User: The target is TdcF protein from Enterococcus.

Target sequence: MSDKLVQPVGPYSLVRRAGSLLFVSGQLGIDPQTNQLVGGVEKQLSLAIQNVQRILASEGAALSDVVKTTVLLADMDDFKTVNDLYAIYFKEPYPARSTYAVKTLPLHARVEIEVIAQCNE

Starting minibinder: SVVSPRTERVARNVLIGLGMPDENFTKELAKAVQKAVDVAEKYGLNEAQLRVQLRKSLKEEFPHFTQEFRDELIDEIIKQMKN

Expert: Every structure and binding effect here is a computational prediction, not a measurement.

User: Is Leu18→Pro/Phe69→Tyr/Glu72→Asp in the binder predicted to improve binding, or be a liability?

Expert: A major liability, with no reliable complex predicted. Originally, Leu18 grazes target Lys43, Phe69 packs against target Glu42 and Lys43, and Glu72 forms a salt bridge with that lysine. Proline may disrupt helix 1 and the shorter aspartate may not reach, but their effects aren't separable.

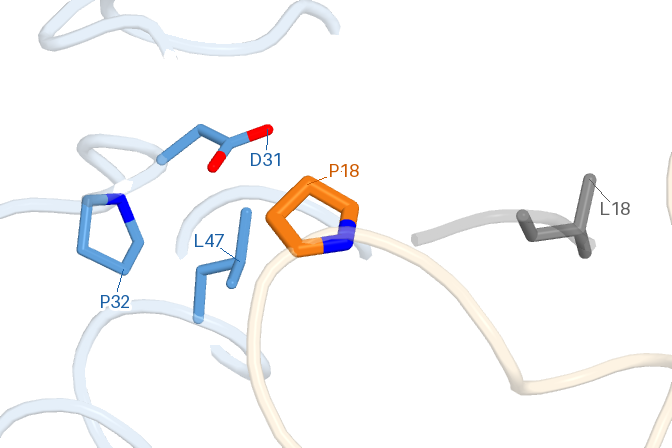
Leu18→Pro overlaid on the earlier pose near target Asp31, Pro32 and Leu47, with the old side chain gray, the new orange and target residues blue. Throughout, dashed lines are the polar contacts of just the one model drawn; the text counts only contacts that most of the models share.

User: Does Arg70→Tyr weaken or strengthen the modelled grip?

Expert: It strengthens it, and this variant becomes the incumbent. Neither side chain at this helix 4 position touches the target consistently, and binder Phe65 loses its contact with target Glu42, so the contacts don't explain the gain.

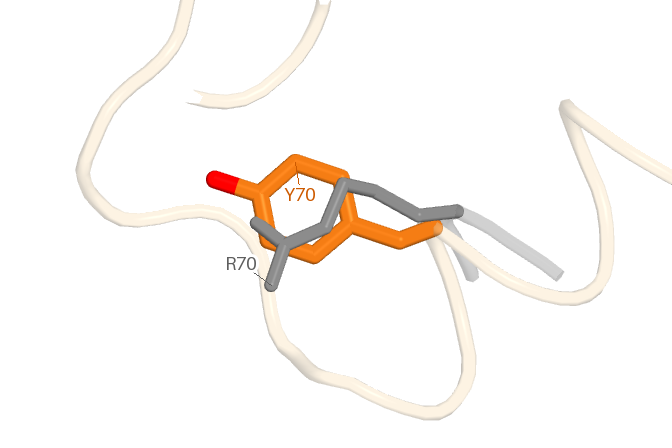
Arg70→Tyr, with no target residue near enough to draw.

User: Is Pro21→Lys/Asp22→Leu/Glu72→Lys predicted to strengthen or weaken binding?

Expert: To weaken it sharply, leaving no dependable pose. In the incumbent's loop, Pro21 brushes target Gln50 and Asp22 rests on target Tyr89. Lys72 would replace the attraction to target Lys43 with repulsion, one plausible contributor.

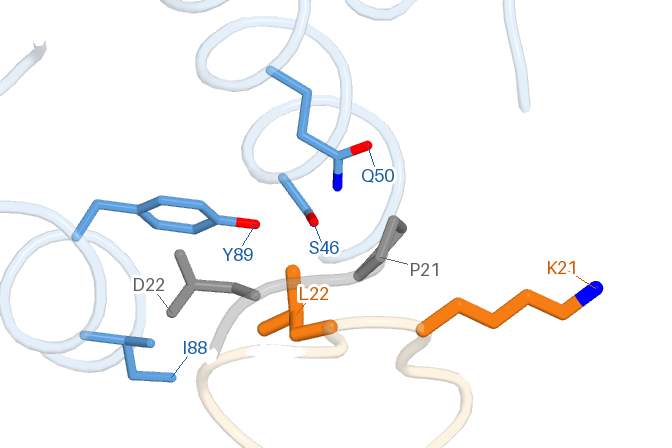
Pro21→Lys and Asp22→Leu with target Ser46, Gln50, Ile88 and Tyr89.

User: Would Phe25→Tyr be expected to mature affinity?

Expert: No, predicted affinity erodes badly. Both rings pack from helix 2 against target Leu85 and Ile88. Binder Met20 loses target Ser46, while binder Pro63 and Phe65 gain contacts. The added hydroxyl may be costly to bury against this hydrophobic patch.

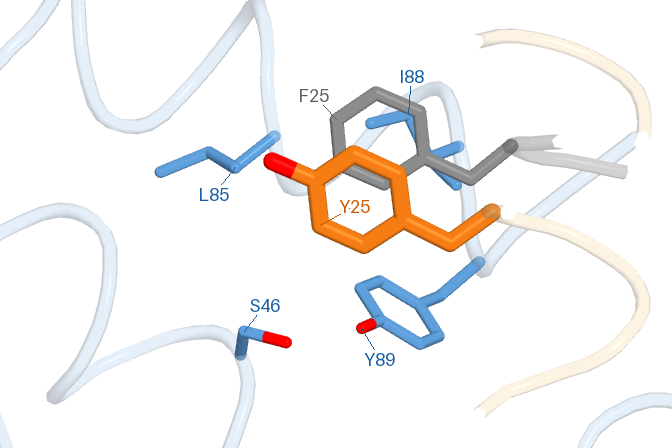
Phe25→Tyr with target Leu85, Ile88 and Tyr89.

User: Does Thr66→His leave predicted binding intact?

Expert: Yes, essentially untouched, and the incumbent stays. Histidine preserves this loop position's packing and hydrogen bonds with target Glu42, including the backbone bond, and also reaches target Thr81. Keeping those bonds probably explains the tolerance.

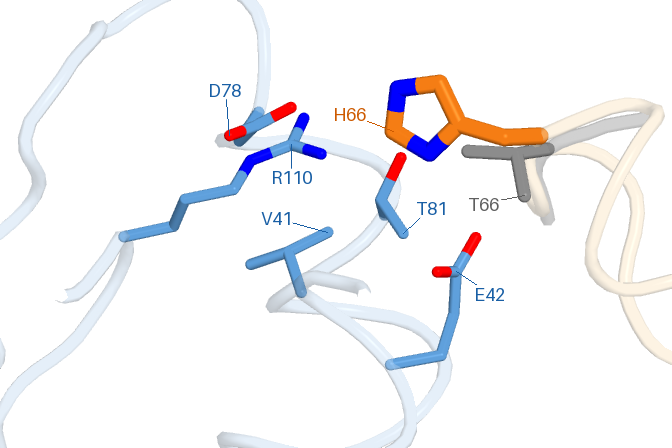
Thr66→His with target Glu42, Thr81 and Arg110.

User: Is Phe69→Gln a predicted improvement or a liability?

Expert: A severe liability. The incumbent's ring packs from helix 4 against target Glu42, and with glutamine no credible complex emerges. Even beside a charged residue, nonpolar bulk seems important, perhaps to cover its carbon chain or support the binder's fold.

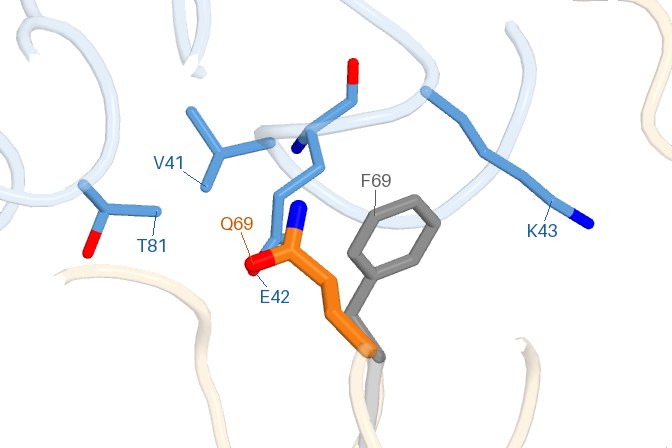
Phe69→Gln overlaid on the earlier pose beside target Val41, Glu42, Lys43 and Thr81.

User: What does Asp22→Leu/Phe25→Thr/Thr66→Asp do to the computed grip?

Expert: It weakens it greatly, and the pose becomes uncertain. Besides altering the contact with target Tyr89, this removes the ring covering target Leu85 and Ile88 and puts an acid beside target Glu42. Lost packing and repulsion could both contribute.

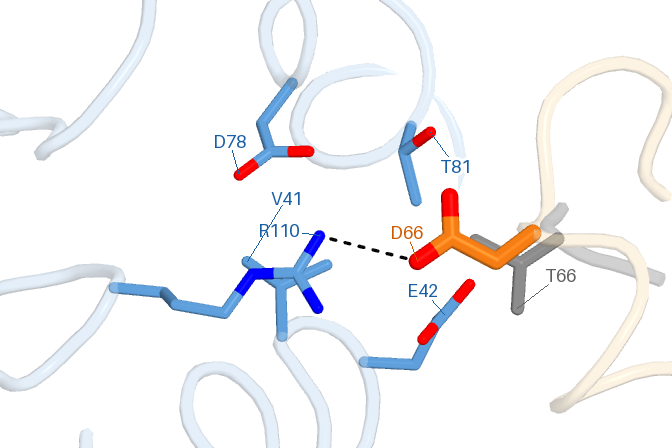
Thr66→Asp with target Glu42, Thr81 and Arg110.

User: Is Leu18→Lys/Phe25→Trp/Phe69→Trp predicted to bind more strongly or more weakly?

Expert: Far more weakly, without a trustworthy pose. Lysine brings a like charge to where Leu18 packs on target Lys43, and the tryptophans may crowd the phenylalanine sites at target Leu85, Ile88 and Glu42.

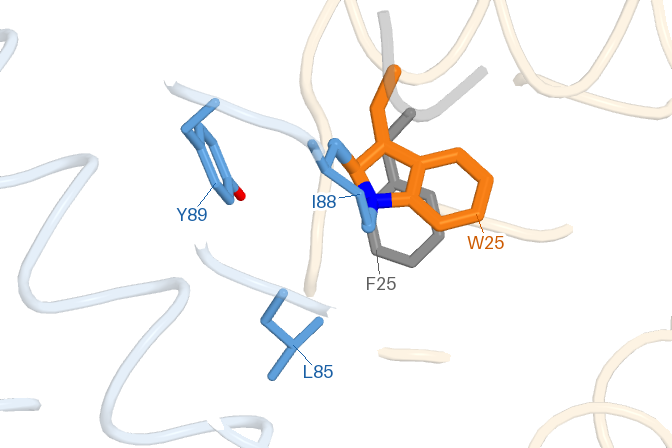
Phe25→Trp with target Leu85, Ile88 and Tyr89.

User: Would Phe62→Asn/Thr66→Asp/Glu72→Gln count as affinity-maturing in the predictions?

Expert: No, computed affinity erodes. Loop residue 62 trades hydrophobic packing on target Ile88 for contact with target Asp84. Asp66 keeps the backbone hydrogen bond and gains a salt bridge to target Arg110, but sits near the like-charged target Glu42. Gln72 only skims target Lys43, and binder Glu28 loses its bridge to target Lys91. The losses apparently outweigh the new pairing.

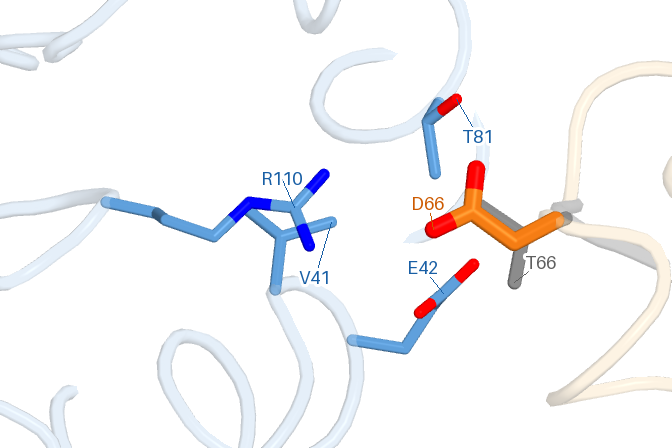
Thr66→Asp with target Val41, Glu42, Thr81 and Arg110.

User: Does modelled binding survive Asp22→Leu/Phe62→Leu/Phe69→Met intact?

Expert: No, it is heavily impaired, with no convincing pose. The contact with target Tyr89 changes, and the rings against target Ile88 and Glu42 become aliphatic chains. Hydrophobicity alone may not replace their shape, though Leu22 could also be responsible.

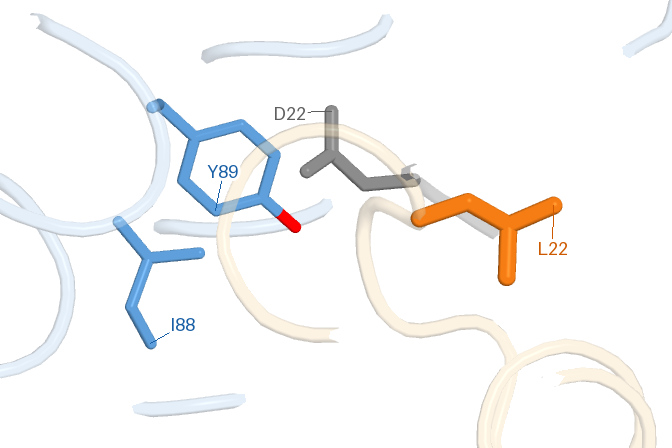
Asp22→Leu overlaid on the earlier pose near target Ile88 and Tyr89.

User: Is Asp22→Ser/Glu28→Leu/Phe65→Tyr expected to help binding or hurt it?

Expert: To hurt it substantially. Ser22 still touches target Tyr89, but Leu28 in helix 2 forfeits the salt bridge to target Lys91 and merely grazes target Ile88. Loop residue 65 keeps target Leu85 while exchanging target Asp84 for Glu42. The missing charge pair and added hydroxyl are both suspects.

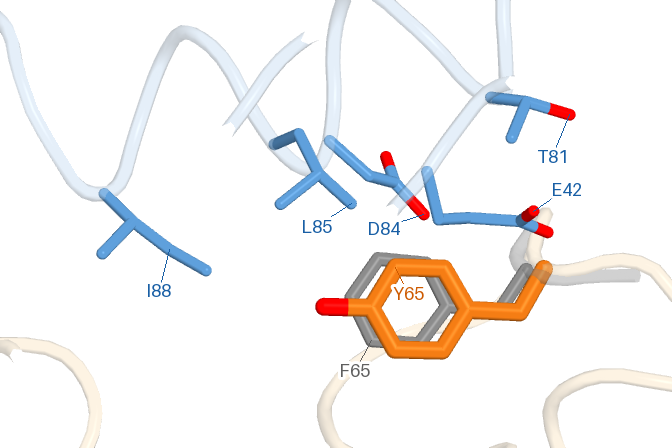
Phe65→Tyr with target Glu42, Asp84 and Leu85.

User: Does Leu18→Met/Phe65→Thr/Thr66→Ser loosen or tighten the predicted grip?

Expert: It loosens it drastically, and no clear pose remains. The substitutions facing target Lys43 and Glu42 are fairly conservative, so the likeliest cause is small Thr65 failing to cover target Asp84 and Leu85, though it isn't isolated.

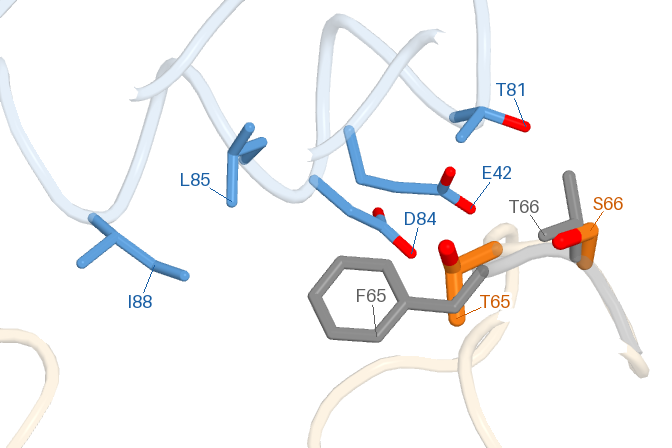
Phe65→Thr and Thr66→Ser overlaid on the earlier pose near target Glu42, Asp84 and Leu85.

User: Is Pro21→Asp/Phe25→Tyr/Glu72→Leu predicted to strengthen or weaken binding?

Expert: To weaken it greatly, with the pose unresolved. Tyr25 is already unfavorable alone. Leu72 cannot pair with target Lys43, and losing proline near target Gln50 may slacken the binder's loop.

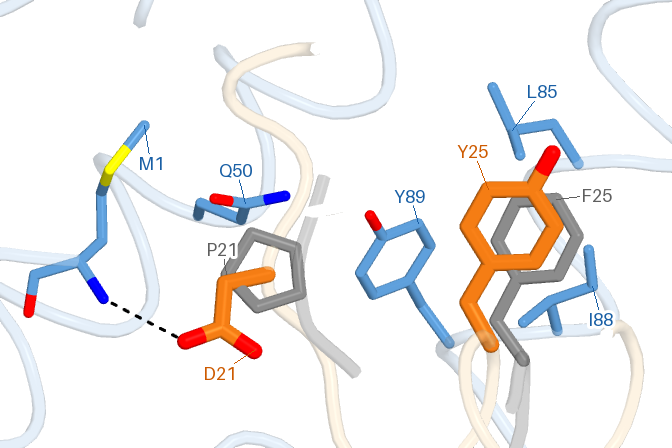
Pro21→Asp and Phe25→Tyr with target Gln50, Leu85 and Ile88.

User: Would Leu18→Ile/Phe25→Trp/Glu72→Lys mature the computed affinity?

Expert: No, it falls steeply, and no reliable complex is predicted. Target Lys43 would face a reshaped residue 18 and a like charge at 72, while tryptophan may again overfill the site at target Leu85 and Ile88.

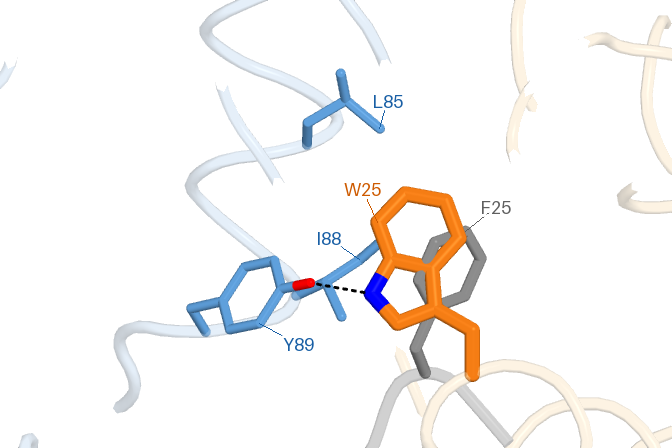
Phe25→Trp beside target Leu85, Ile88 and Tyr89.

User: Does Met20→Tyr/Asp22→Ala/Glu72→Gln preserve predicted binding?

Expert: No, it impairs it severely, leaving the placement uncertain. A rigid ring replaces the flexible loop methionine on target Ser46, alanine offers target Tyr89 less surface, and glutamine lacks the charge for target Lys43. Any could contribute.

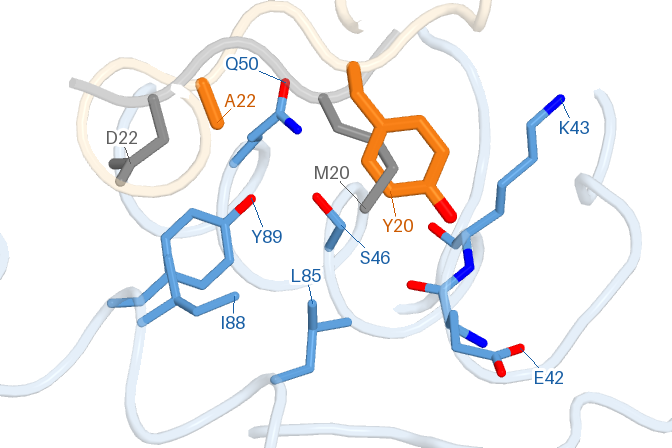
Met20→Tyr and Asp22→Ala with target Lys43, Ser46, Gln50 and Tyr89.

User: Is Phe65→Trp an asset or a liability for modelled binding?

Expert: A liability. Tryptophan keeps phenylalanine's contacts with target Asp84 and Leu85 and also reaches target Glu42, Thr81 and Ile88. Broader contact evidently needn't mean a better fit; the larger ring may strain the loop.

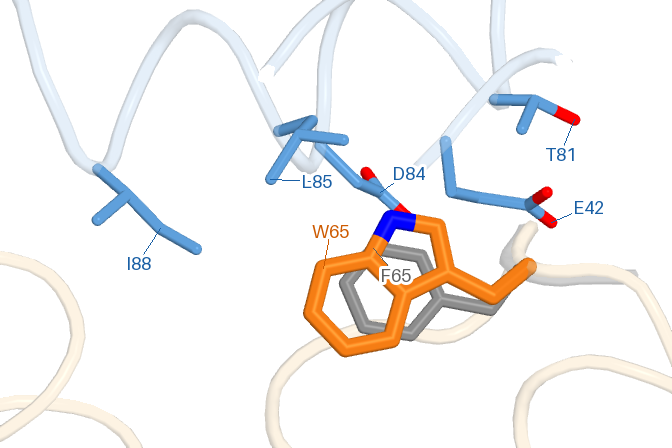
Phe65→Trp with target Glu42, Thr81, Asp84, Leu85 and Ile88.

User: Does Gly17→Ala/Asp22→Asn/Tyr43→His weaken or strengthen the expected grip?

Expert: It strengthens it greatly, making this variant the incumbent. Binder positions 17 in helix 1 and 43 in helix 2 have no lasting target contact before or after. Asn22 keeps the packing on target Tyr89, and nearby binder Asn24 gains a hydrogen bond to the backbone of target Ile88. Alanine may steady its helix, and removing the charge at 22 may help the loop settle, but no substitution can be credited individually.

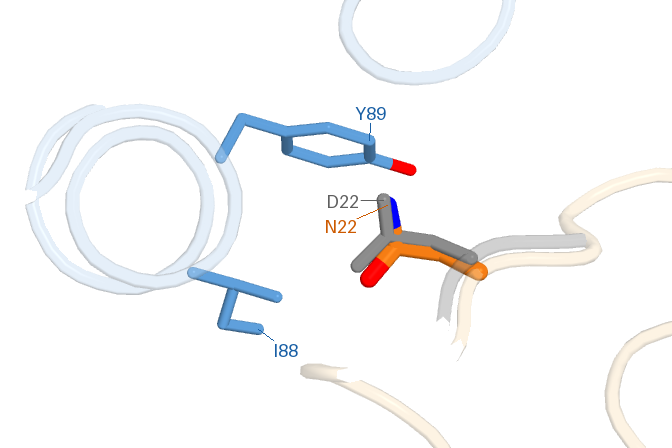
Asp22→Asn with target Ile88 and Tyr89.

User: Which design is best overall, and what does this target want?

Expert: The best carries Gly17→Ala/Asp22→Asn/Tyr43→His/Arg70→Tyr and is predicted to bind far better than the start, with a confidently modelled interface.

Final sequence: SVVSPRTERVARNVLIALGMPNENFTKELAKAVQKAVDVAEKHGLNEAQLRVQLRKSLKEEFPHFTQEFYDELIDEIIKQMKN

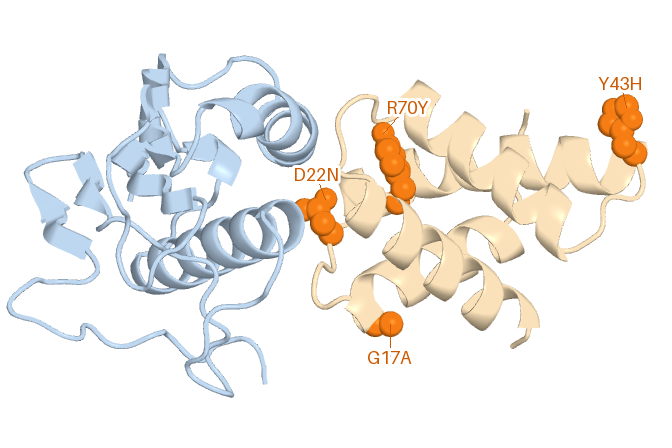
The final complex, target pale blue and binder pale orange, with side chains that differ from the start as orange spheres.

The predictions favor phenylalanine at binder positions 25, 62, 65 and 69: Phe25 and Phe62 on target Ile88, Phe65 on target Asp84 and Leu85, and Phe69 on target Glu42. Single substitutions support this at 25, 65 and 69, while the evidence at 62 comes only from combinations.

Around these rings, they favor keeping binder Glu28 and Glu72 opposite target Lys91 and Lys43, and threonine or histidine at 66 to hydrogen-bond with target Glu42. Binder Leu18 and Met20 supply nonpolar packing on target Lys43, with Met20 also on target Ser46. Binder Gly19, Asn24 and His64 provide hydrogen bonds to target Gln50, Ile88, and Thr81 and Asp84, respectively, and neutral Asn22 rests on target Tyr89.

They disfavor a hydroxyl on ring 25, a larger ring at 65, glutamine at 69 and, less certainly, losing either glutamate's charge. Both predicted gains leave the phenylalanines intact and change residues at the edge of the interface or outside it.